The starting design is an 87-residue minibinder that rests its third and fourth helices, and the loop between them, against a largely helical target, a grass (Poaceae) protein of the plant-specific TIGR01589 domain family. Every structure here is computed, and every statement about binding comes from a prediction of the interface, not from measurement.

Target sequence: MALGDNSNPASYIHTVQHLIERCMTFGMSMEECMEALAKRADVQPVVTSTVWKELEKENKEFFDQYKQWMSEKRSATSNS

Starting binder sequence: SEYEDLVKEINETFDKLEKYVKENGEENSEKYIEVIKEQKEKLKEYAKDPENRWAIKLLLKIIVAFISGKAGDISIEELIKIAMKIL

Folding the sequences together gives this model.
Amino acid sequence: MALGDNSNPASYIHTVQHLIERCMTFGMSMEECMEALAKRADVQPVVTSTVWKELEKENKEFFDQYKQWMSEKRSATSNS
Amino acid sequence: SEYEDLVKEINETFDKLEKYVKENGEENSEKYIEVIKEQKEKLKEYAKDPENRWAIKLLLKIIVAFISGKAGDISIEELIKIAMKIL
Repeated sequence: MALGDNSNPASYIHTVQHLIERCMTFGMSMEECMEALAKRADVQPVVTSTVWKELEKENKEFFDQYKQWMSEKRSATSNS
Repeated sequence: SEYEDLVKEINETFDKLEKYVKENGEENSEKYIEVIKEQKEKLKEYAKDPENRWAIKLLLKIIVAFISGKAGDISIEELIKIAMKIL
């Protein structure tokens, strides 16, 4: 049994936050980021989604603009 | 205070987790509960430092997701591993 040594309690979460920000530079959704981090960095999806949602709460305007930008790019349909 | 509120949240969340493990526990439930109690006391100690509180709050949200079936198919061992990485 491996009980954790927790001398750096925020370090792992900062790493996940950085990885999420990197995923966003590639235009990824939360779900795409969850899949990518699970496959490439062995991050459990629940960790990614929890960090993403807290970032969203702290940066609501940015995330609203990000989601709008993604919706426009993926729709390709003009609503004129 | 923020500290006292967080300690209350830690206690409540870990009480629910202990009950979950007892009700859904396998052969190792007593071992898991021992580890869970150790992590609870460690969290309360870390909560005294304001810089740790955001990481603690995130861990509590992950635990709630696990108990609620919203964490996917992770095991109790995987949850403990996540907690050890965060703490």

From binder helix 3, Asn52, Trp54 and Ala55 cover target Pro9, Ala10, Ile13 and His14, while Leu58 and Ile62 extend the contact across Ile13, Val46, Val47, Thr50 and Glu54. Binder Lys61 forms a salt bridge with target Glu54, close to the like charge of Lys57, and loop residue Ala71 lies against target Val46. In binder helix 4, Glu78 hydrogen-bonds to target Gln44, Ile82 meets Gln44 and Val47, Lys85 rests on Tyr12, and Ile86 on Ile13. All mutations are in the binder, and each candidate is built from and compared with the best design so far.

Carrying Lys16 to Glu, Ile63 to Val and Lys85 to Ala, the binder is predicted to attach less firmly. Positions 16 and 63, in helices 1 and 3, make no steady target contact before or after. Ala85 still meets target Tyr12, but binder Trp54 loses target His14. The cause cannot be assigned to one mutation, and none is kept.

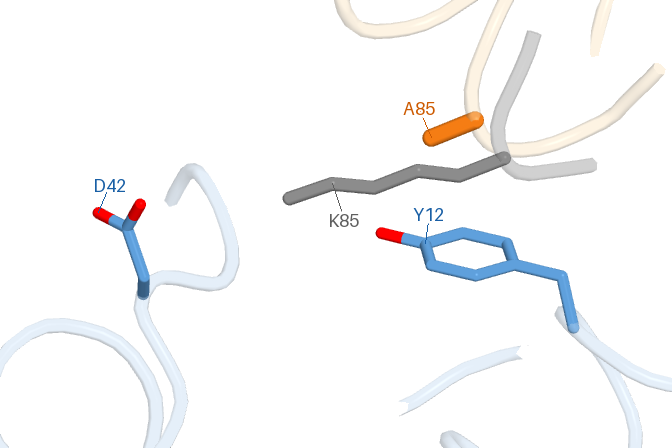
Lys85 to Ala beside target Tyr12 and Asp42, with the old side chain in gray, the new one in orange and target residues in blue. Here and below, any dashes link polar atoms that lie close in one sampled model; the description keeps to bonds found in a majority of the models.

For Ile74 to Leu, Glu78 to Met and Leu87 to Met, our model estimates greatly diminished binding and finds no reliable placement for the binder. Loop residue Ile74 originally grazes target Gln44 and Val46, and terminal Leu87 grazes Asn8 and Pro9. Methionine is a poor substitute for the hydrogen bond from Glu78 to target Gln44, which may contribute, although that mutation is not tested alone.

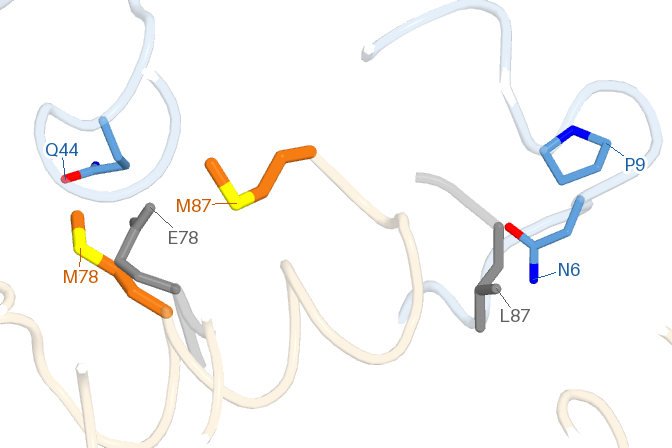
Leu87 to Met and Glu78 to Met, overlaid on the earlier pose, with target Asn6, Pro9 and Gln44.

In this model, Ile86 to Val appears to leave the binder far worse at binding, again without a trustworthy pose. Valine is one carbon smaller than the isoleucine that lies against target Ile13. The starting interface may depend on that extra reach, but there are no new contacts to confirm this.

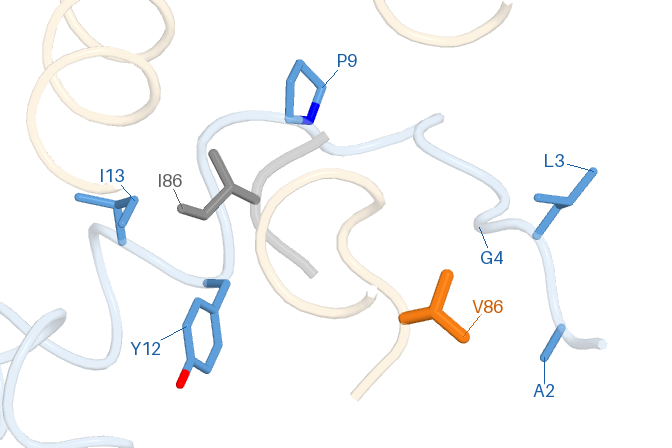
Ile86 to Val, superimposed on the earlier pose, near target Pro9, Tyr12 and Ile13.

With Asp5 to Glu, binding is expected to stay about level. The mutation preserves a negative charge in helix 1, where neither side chain steadily touches the target. The starting design remains the best so far.

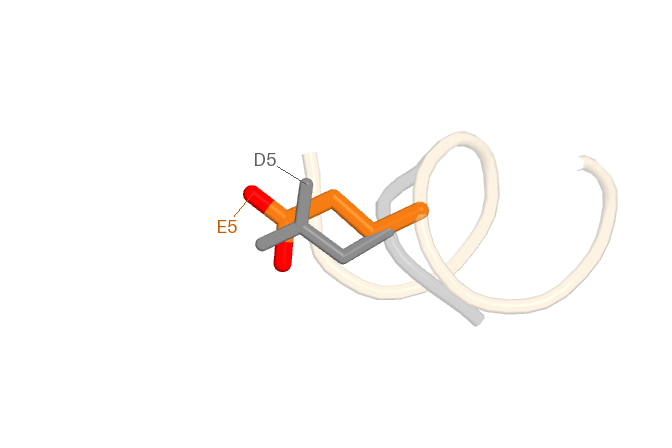
Asp5 to Glu, with no target residue near enough to be drawn.

Carrying Ile74 to Met, Ile82 to Thr and Ala83 to Ile, the binder is predicted to attach more firmly. The long, flexible Met74 settles against target Gln44 and Val46, which isoleucine only brushed. The smaller Thr82 draws back from those residues' neighbourhood, now just skimming Gln44 and Val47, and position 83 makes no steady contact in either form. Elsewhere, binder Ala55 gains target Pro9, and binder Lys85 forms a salt bridge and a backbone hydrogen bond with target Asp42. This suggests a modest reseating of the binder, for which no single mutation can be credited. All three are carried forward in the new best design so far.

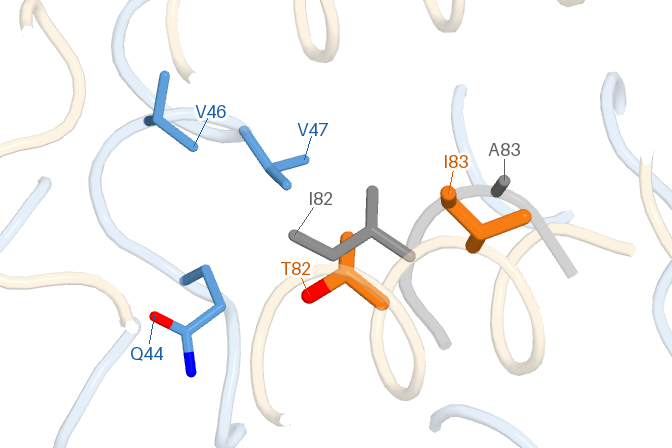
Ile82 to Thr and Ala83 to Ile, with target Gln44, Val46 and Val47.

Our model estimates that Ala71 to Gly diminishes binding. The alanine methyl group sits against target Val46, whereas glycine scarcely reaches it. Loss of this small hydrophobic contact is a likely cause, perhaps together with a more flexible loop, and Ala71 stays.

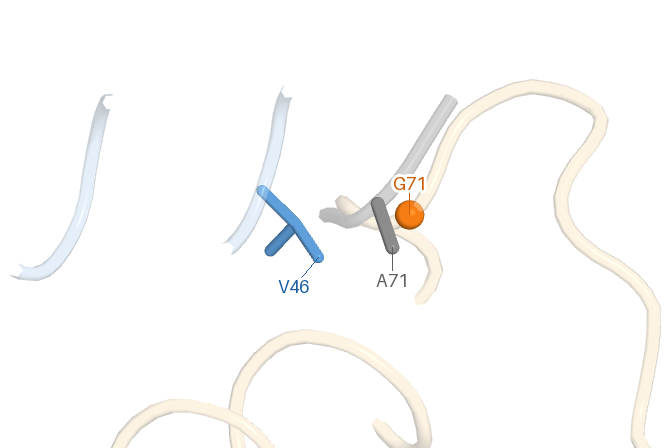
Ala71 to Gly next to target Val46.

In this model, Lys61 to His, Ala71 to Phe and Thr82 to Leu together appear to leave the binder much worse at binding. His61, shorter and mostly uncharged, gives up the salt bridge to target Glu54 and only brushes that residue and Thr50. Phe71 retains target Val46, Leu82 rests on Val47, and binder Ile62 gains Val46. The added hydrophobic contact evidently does not compensate, whether the cost lies in the lost charge pair or in the bulkier side chains.

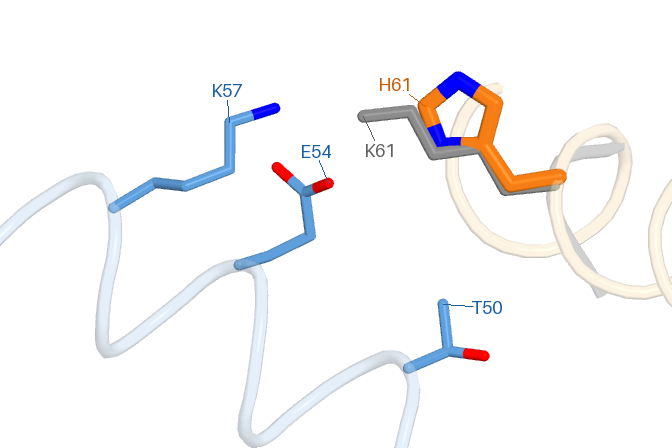
Lys61 to His with target Thr50, Glu54 and Lys57.

Once Met74 to Leu, Thr82 to Ile and Lys85 to Ala are introduced, binding is expected to decrease. Leu74 keeps target Gln44 but loses Val46, while Ile82 regains its contact with Gln44 and Val47. Ala85 stays on target Tyr12 but makes neither bond to Asp42, and binder Trp54 loses target His14. The result is consistent with methionine suiting the loop better than branched leucine, although the three effects cannot be separated.

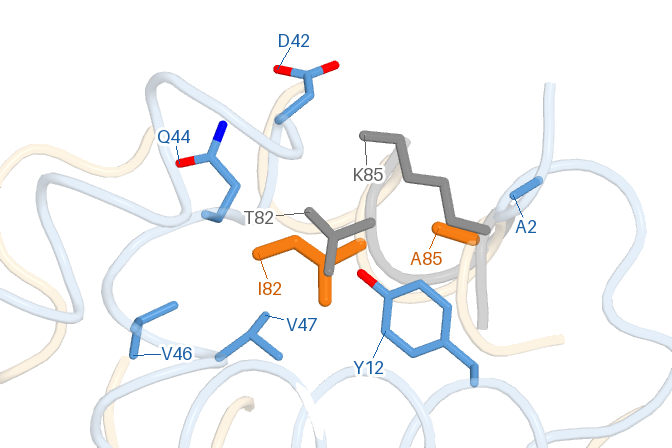
Lys85 to Ala and Thr82 to Ile, with target Tyr12, Asp42, Gln44 and Val47.

Carrying Asn52 to Ser, the binder is predicted to attach with about equal firmness. At this stage Asn52, near the start of helix 3, only skims target Asn8, Pro9 and Ala10, and serine skims Pro9 alone. Exchanging one small polar residue for another at the rim seems to matter little, and Asn52 is retained.

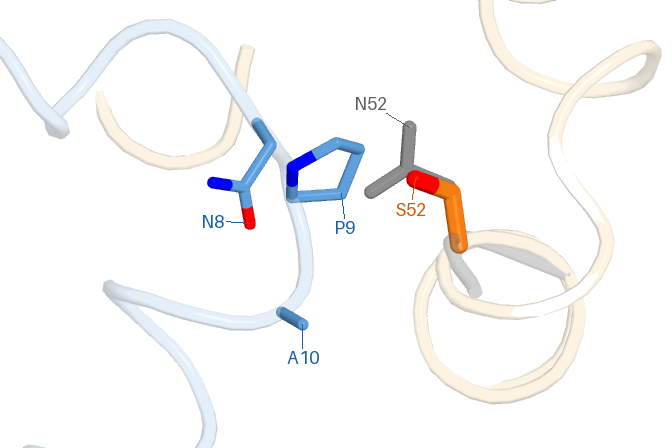
Asn52 to Ser near target Asn8, Pro9 and Ala10.

For Leu58 to Phe, Lys61 to Glu and Met74 to Ala, our model estimates a large loss of binding and cannot place the binder with confidence. Phenylalanine adds bulk where leucine meets target Thr50 and Glu54, glutamate puts a negative charge where lysine paired with Glu54, and alanine removes most of the side chain covering Gln44 and Val46. Crowding, repulsion and lost contact are all plausible, and the result does not distinguish them.

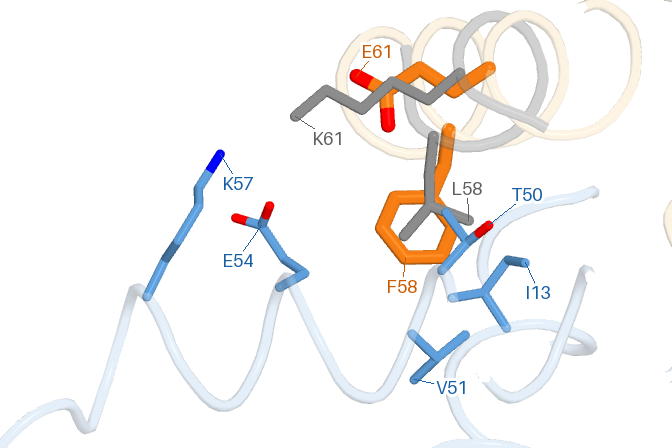
Leu58 to Phe and Lys61 to Glu, with target Ile13, Thr50, Val51, Glu54 and Lys57.

In this model, Asn52 to Asp, Lys61 to Gln and Ala71 to Asn appear to leave the binder worse at binding. Asp52 gains contact with target Pro9 and a hydrogen bond to the Ala10 backbone, and Asn71 still meets Val46, though with a polar side chain. Neutral Gln61 loses target Glu54 and only grazes Thr50. As with histidine and glutamate, replacing Lys61 accompanies a poorer prediction, which suggests that its salt bridge is useful despite the nearby target Lys57.

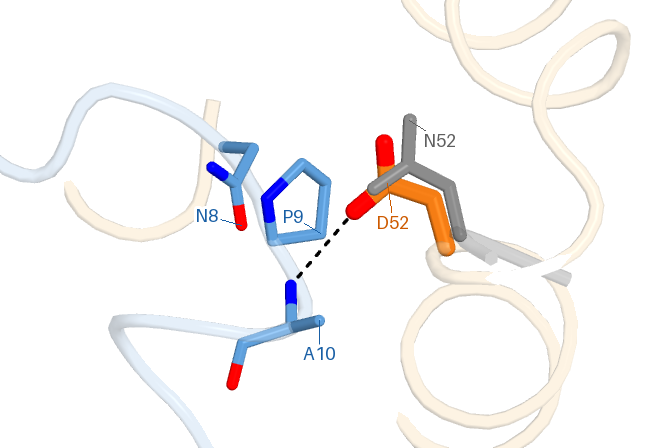
Asn52 to Asp beside target Asn8, Pro9 and Ala10.

With Asn52 to Glu, Ala55 to Lys and Leu58 to Ala, binding is expected to fall sharply. Glu52 remains marginal, and Lys55 keeps target Ala10 and Ile13 but loses Pro9. Ala58 makes only faint contact with target Ile13, Thr50 and Glu54. Binder Trp54 trades target His14 for Glu54, and binder Lys85 loses both bonds to Asp42. A long, charged residue on a nonpolar patch, combined with a thinned contact at position 58, may unsettle the wider interface.

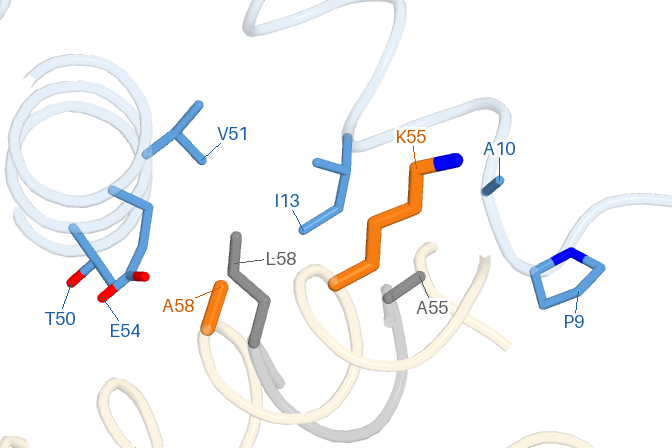
Ala55 to Lys and Leu58 to Ala, with target Pro9, Ala10, Ile13, Thr50 and Glu54.

Carrying Ala65 to Val, the binder is predicted to attach about as firmly as before. Valine turns a glancing contact between helix 3 and target Val46 into a full one. Binder Ala71 and Met74 already cover that residue, which may be why more contact adds little. The mutation is not kept.

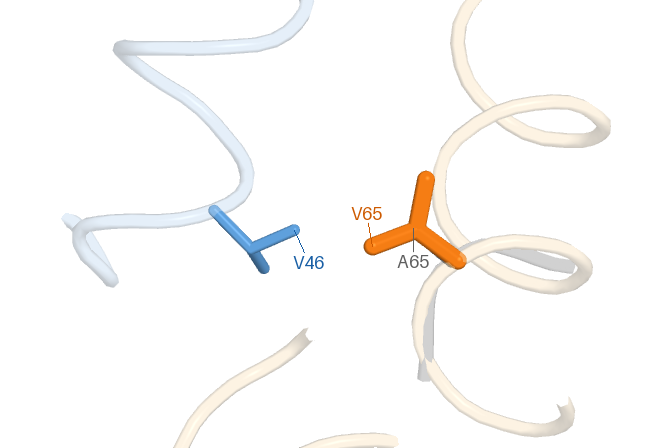
Ala65 to Val next to target Val46.

Our model estimates that Ile86 to Leu diminishes binding. In the best design so far, Ile86 rests on target Pro9 and Tyr12, whereas leucine shifts to Tyr12 and Ile13. The two side chains are equal in size and similarly hydrophobic, so the difference probably lies in shape, with branching nearer the backbone better suited to reaching Pro9.

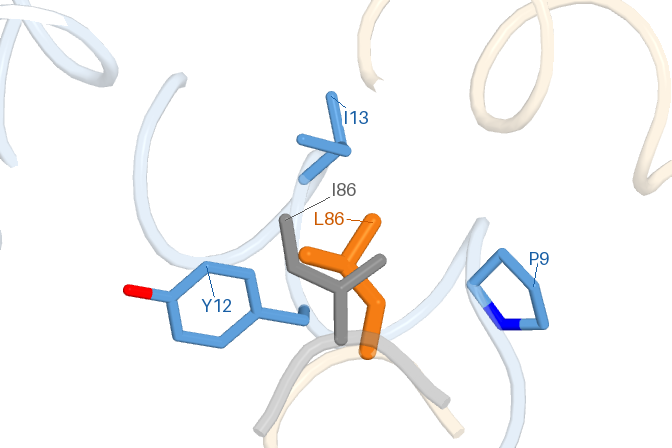
Ile86 to Leu with target Pro9, Tyr12 and Ile13.

In this model, Leu58 to Val appears to leave the binder better at binding. Valine itself touches less, keeping target Glu54 and releasing Thr50. The gain shows at binder Trp54, one helical turn away, which leaves target His14, lies against Leu55 and Glu58, and hydrogen-bonds to Glu58. The shorter side chain probably makes room for the indole ring to settle there. Smaller is not necessarily better, since the candidate containing Ala58 gained none of these Trp54 contacts, albeit alongside other mutations. Val58 is carried forward in the new best design so far.

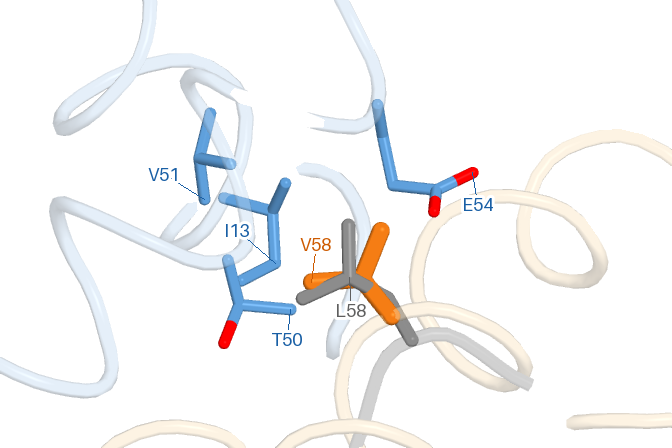
Leu58 to Val with target Ile13, Thr50, Val51 and Glu54.

Once Asp5 to Glu, Lys85 to Ala and Leu87 to Ala are introduced, binding is expected to stay roughly level. Position 5 remains away from the target. Ala85 keeps target Tyr12 but loses both bonds to Asp42, and Ala87 only brushes Pro9, which leucine covered. These contacts appear dispensable here, which cautions against blaming Ala85 for the earlier declines. None of the mutations is kept.

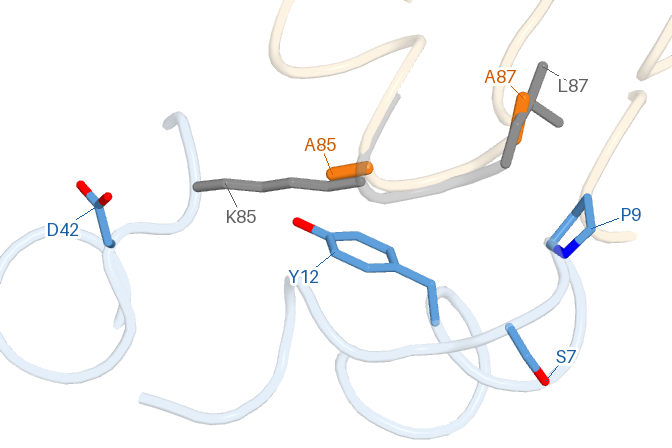
Lys85 to Ala and Leu87 to Ala, with target Ser7, Pro9, Tyr12 and Asp42.

Carrying Ile86 to Val, the current binder is predicted to attach with about equal firmness. Valine keeps target Pro9 and Tyr12 and adds Ile13, while binder Asn52 gains Pro9 and Trp54 regains His14. Unlike leucine, it shares the branching of isoleucine and preserves the Pro9 contact. The same mutation was predicted to be very damaging in the starting design, so its effect seems to depend on the surrounding interface. Ile86 is retained.

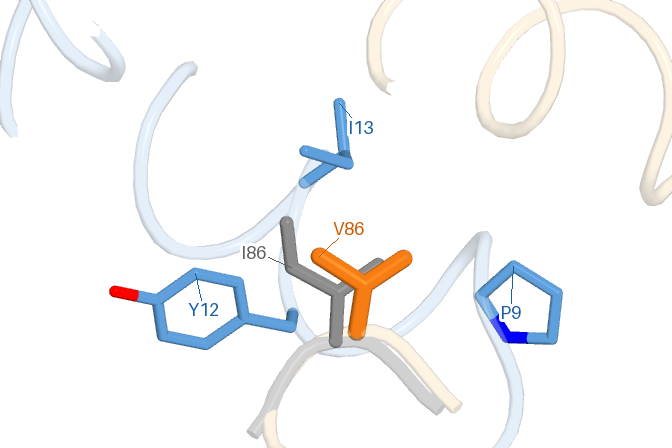
Ile86 to Val with target Pro9, Tyr12 and Ile13.

The best design overall combines Leu58 to Val, Ile74 to Met, Ile82 to Thr and Ala83 to Ile. It is predicted to bind far better than the starting design, and its interface is modelled with confidence.

Final binder sequence: SEYEDLVKEINETFDKLEKYVKENGEENSEKYIEVIKEQKEKLKEYAKDPENRWAIKVLLKIIVAFISGKAGDMSIEELIKTIMKIL

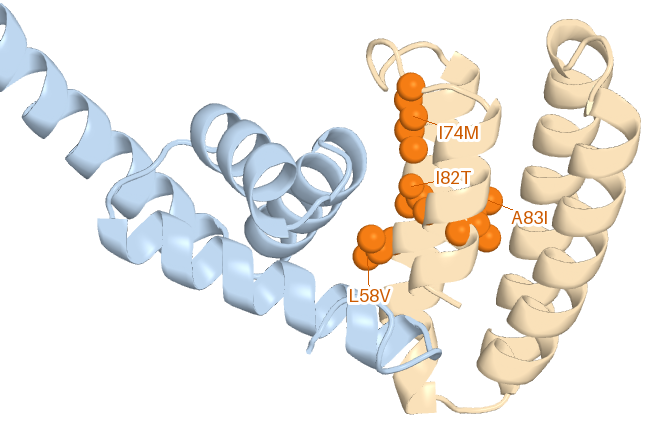
The final complex, with the target in pale blue, the binder in pale orange and side chains that differ from the start as orange spheres.

For this target, the predictions favor close, largely nonpolar cover of two regions. Target Pro9, Tyr12 and Ile13 are met chiefly by binder Tyr46, Trp54, Ala55, Ile56, Ile86 and Leu87, with Tyr46 also hydrogen-bonding to the target Ser7 backbone. Position 86 does best with a beta-branched side chain, isoleucine being the safer choice. Target Gln44, Val46, Val47 and Thr50 are covered by binder Ile62, a small Ala71 and a flexible Met74, the last favored as part of a set with Thr82 and Ile83. Around target Glu54, the predictions favor a compact valine at binder position 58, a tryptophan at 54 that reaches target Leu55 and Glu58, and a lysine at 61.

The clearest things to avoid are glycine at binder position 71, leucine at 86, and valine at 86 in the starting context. Replacing Lys61, placing lysine at 55, or using phenylalanine or alanine at 58 is also disfavored, though only on evidence from combined mutations. Extra contact alone is no guide, since neither further cover of target Val46 nor the bonds to Asp42 bring a clear predicted benefit.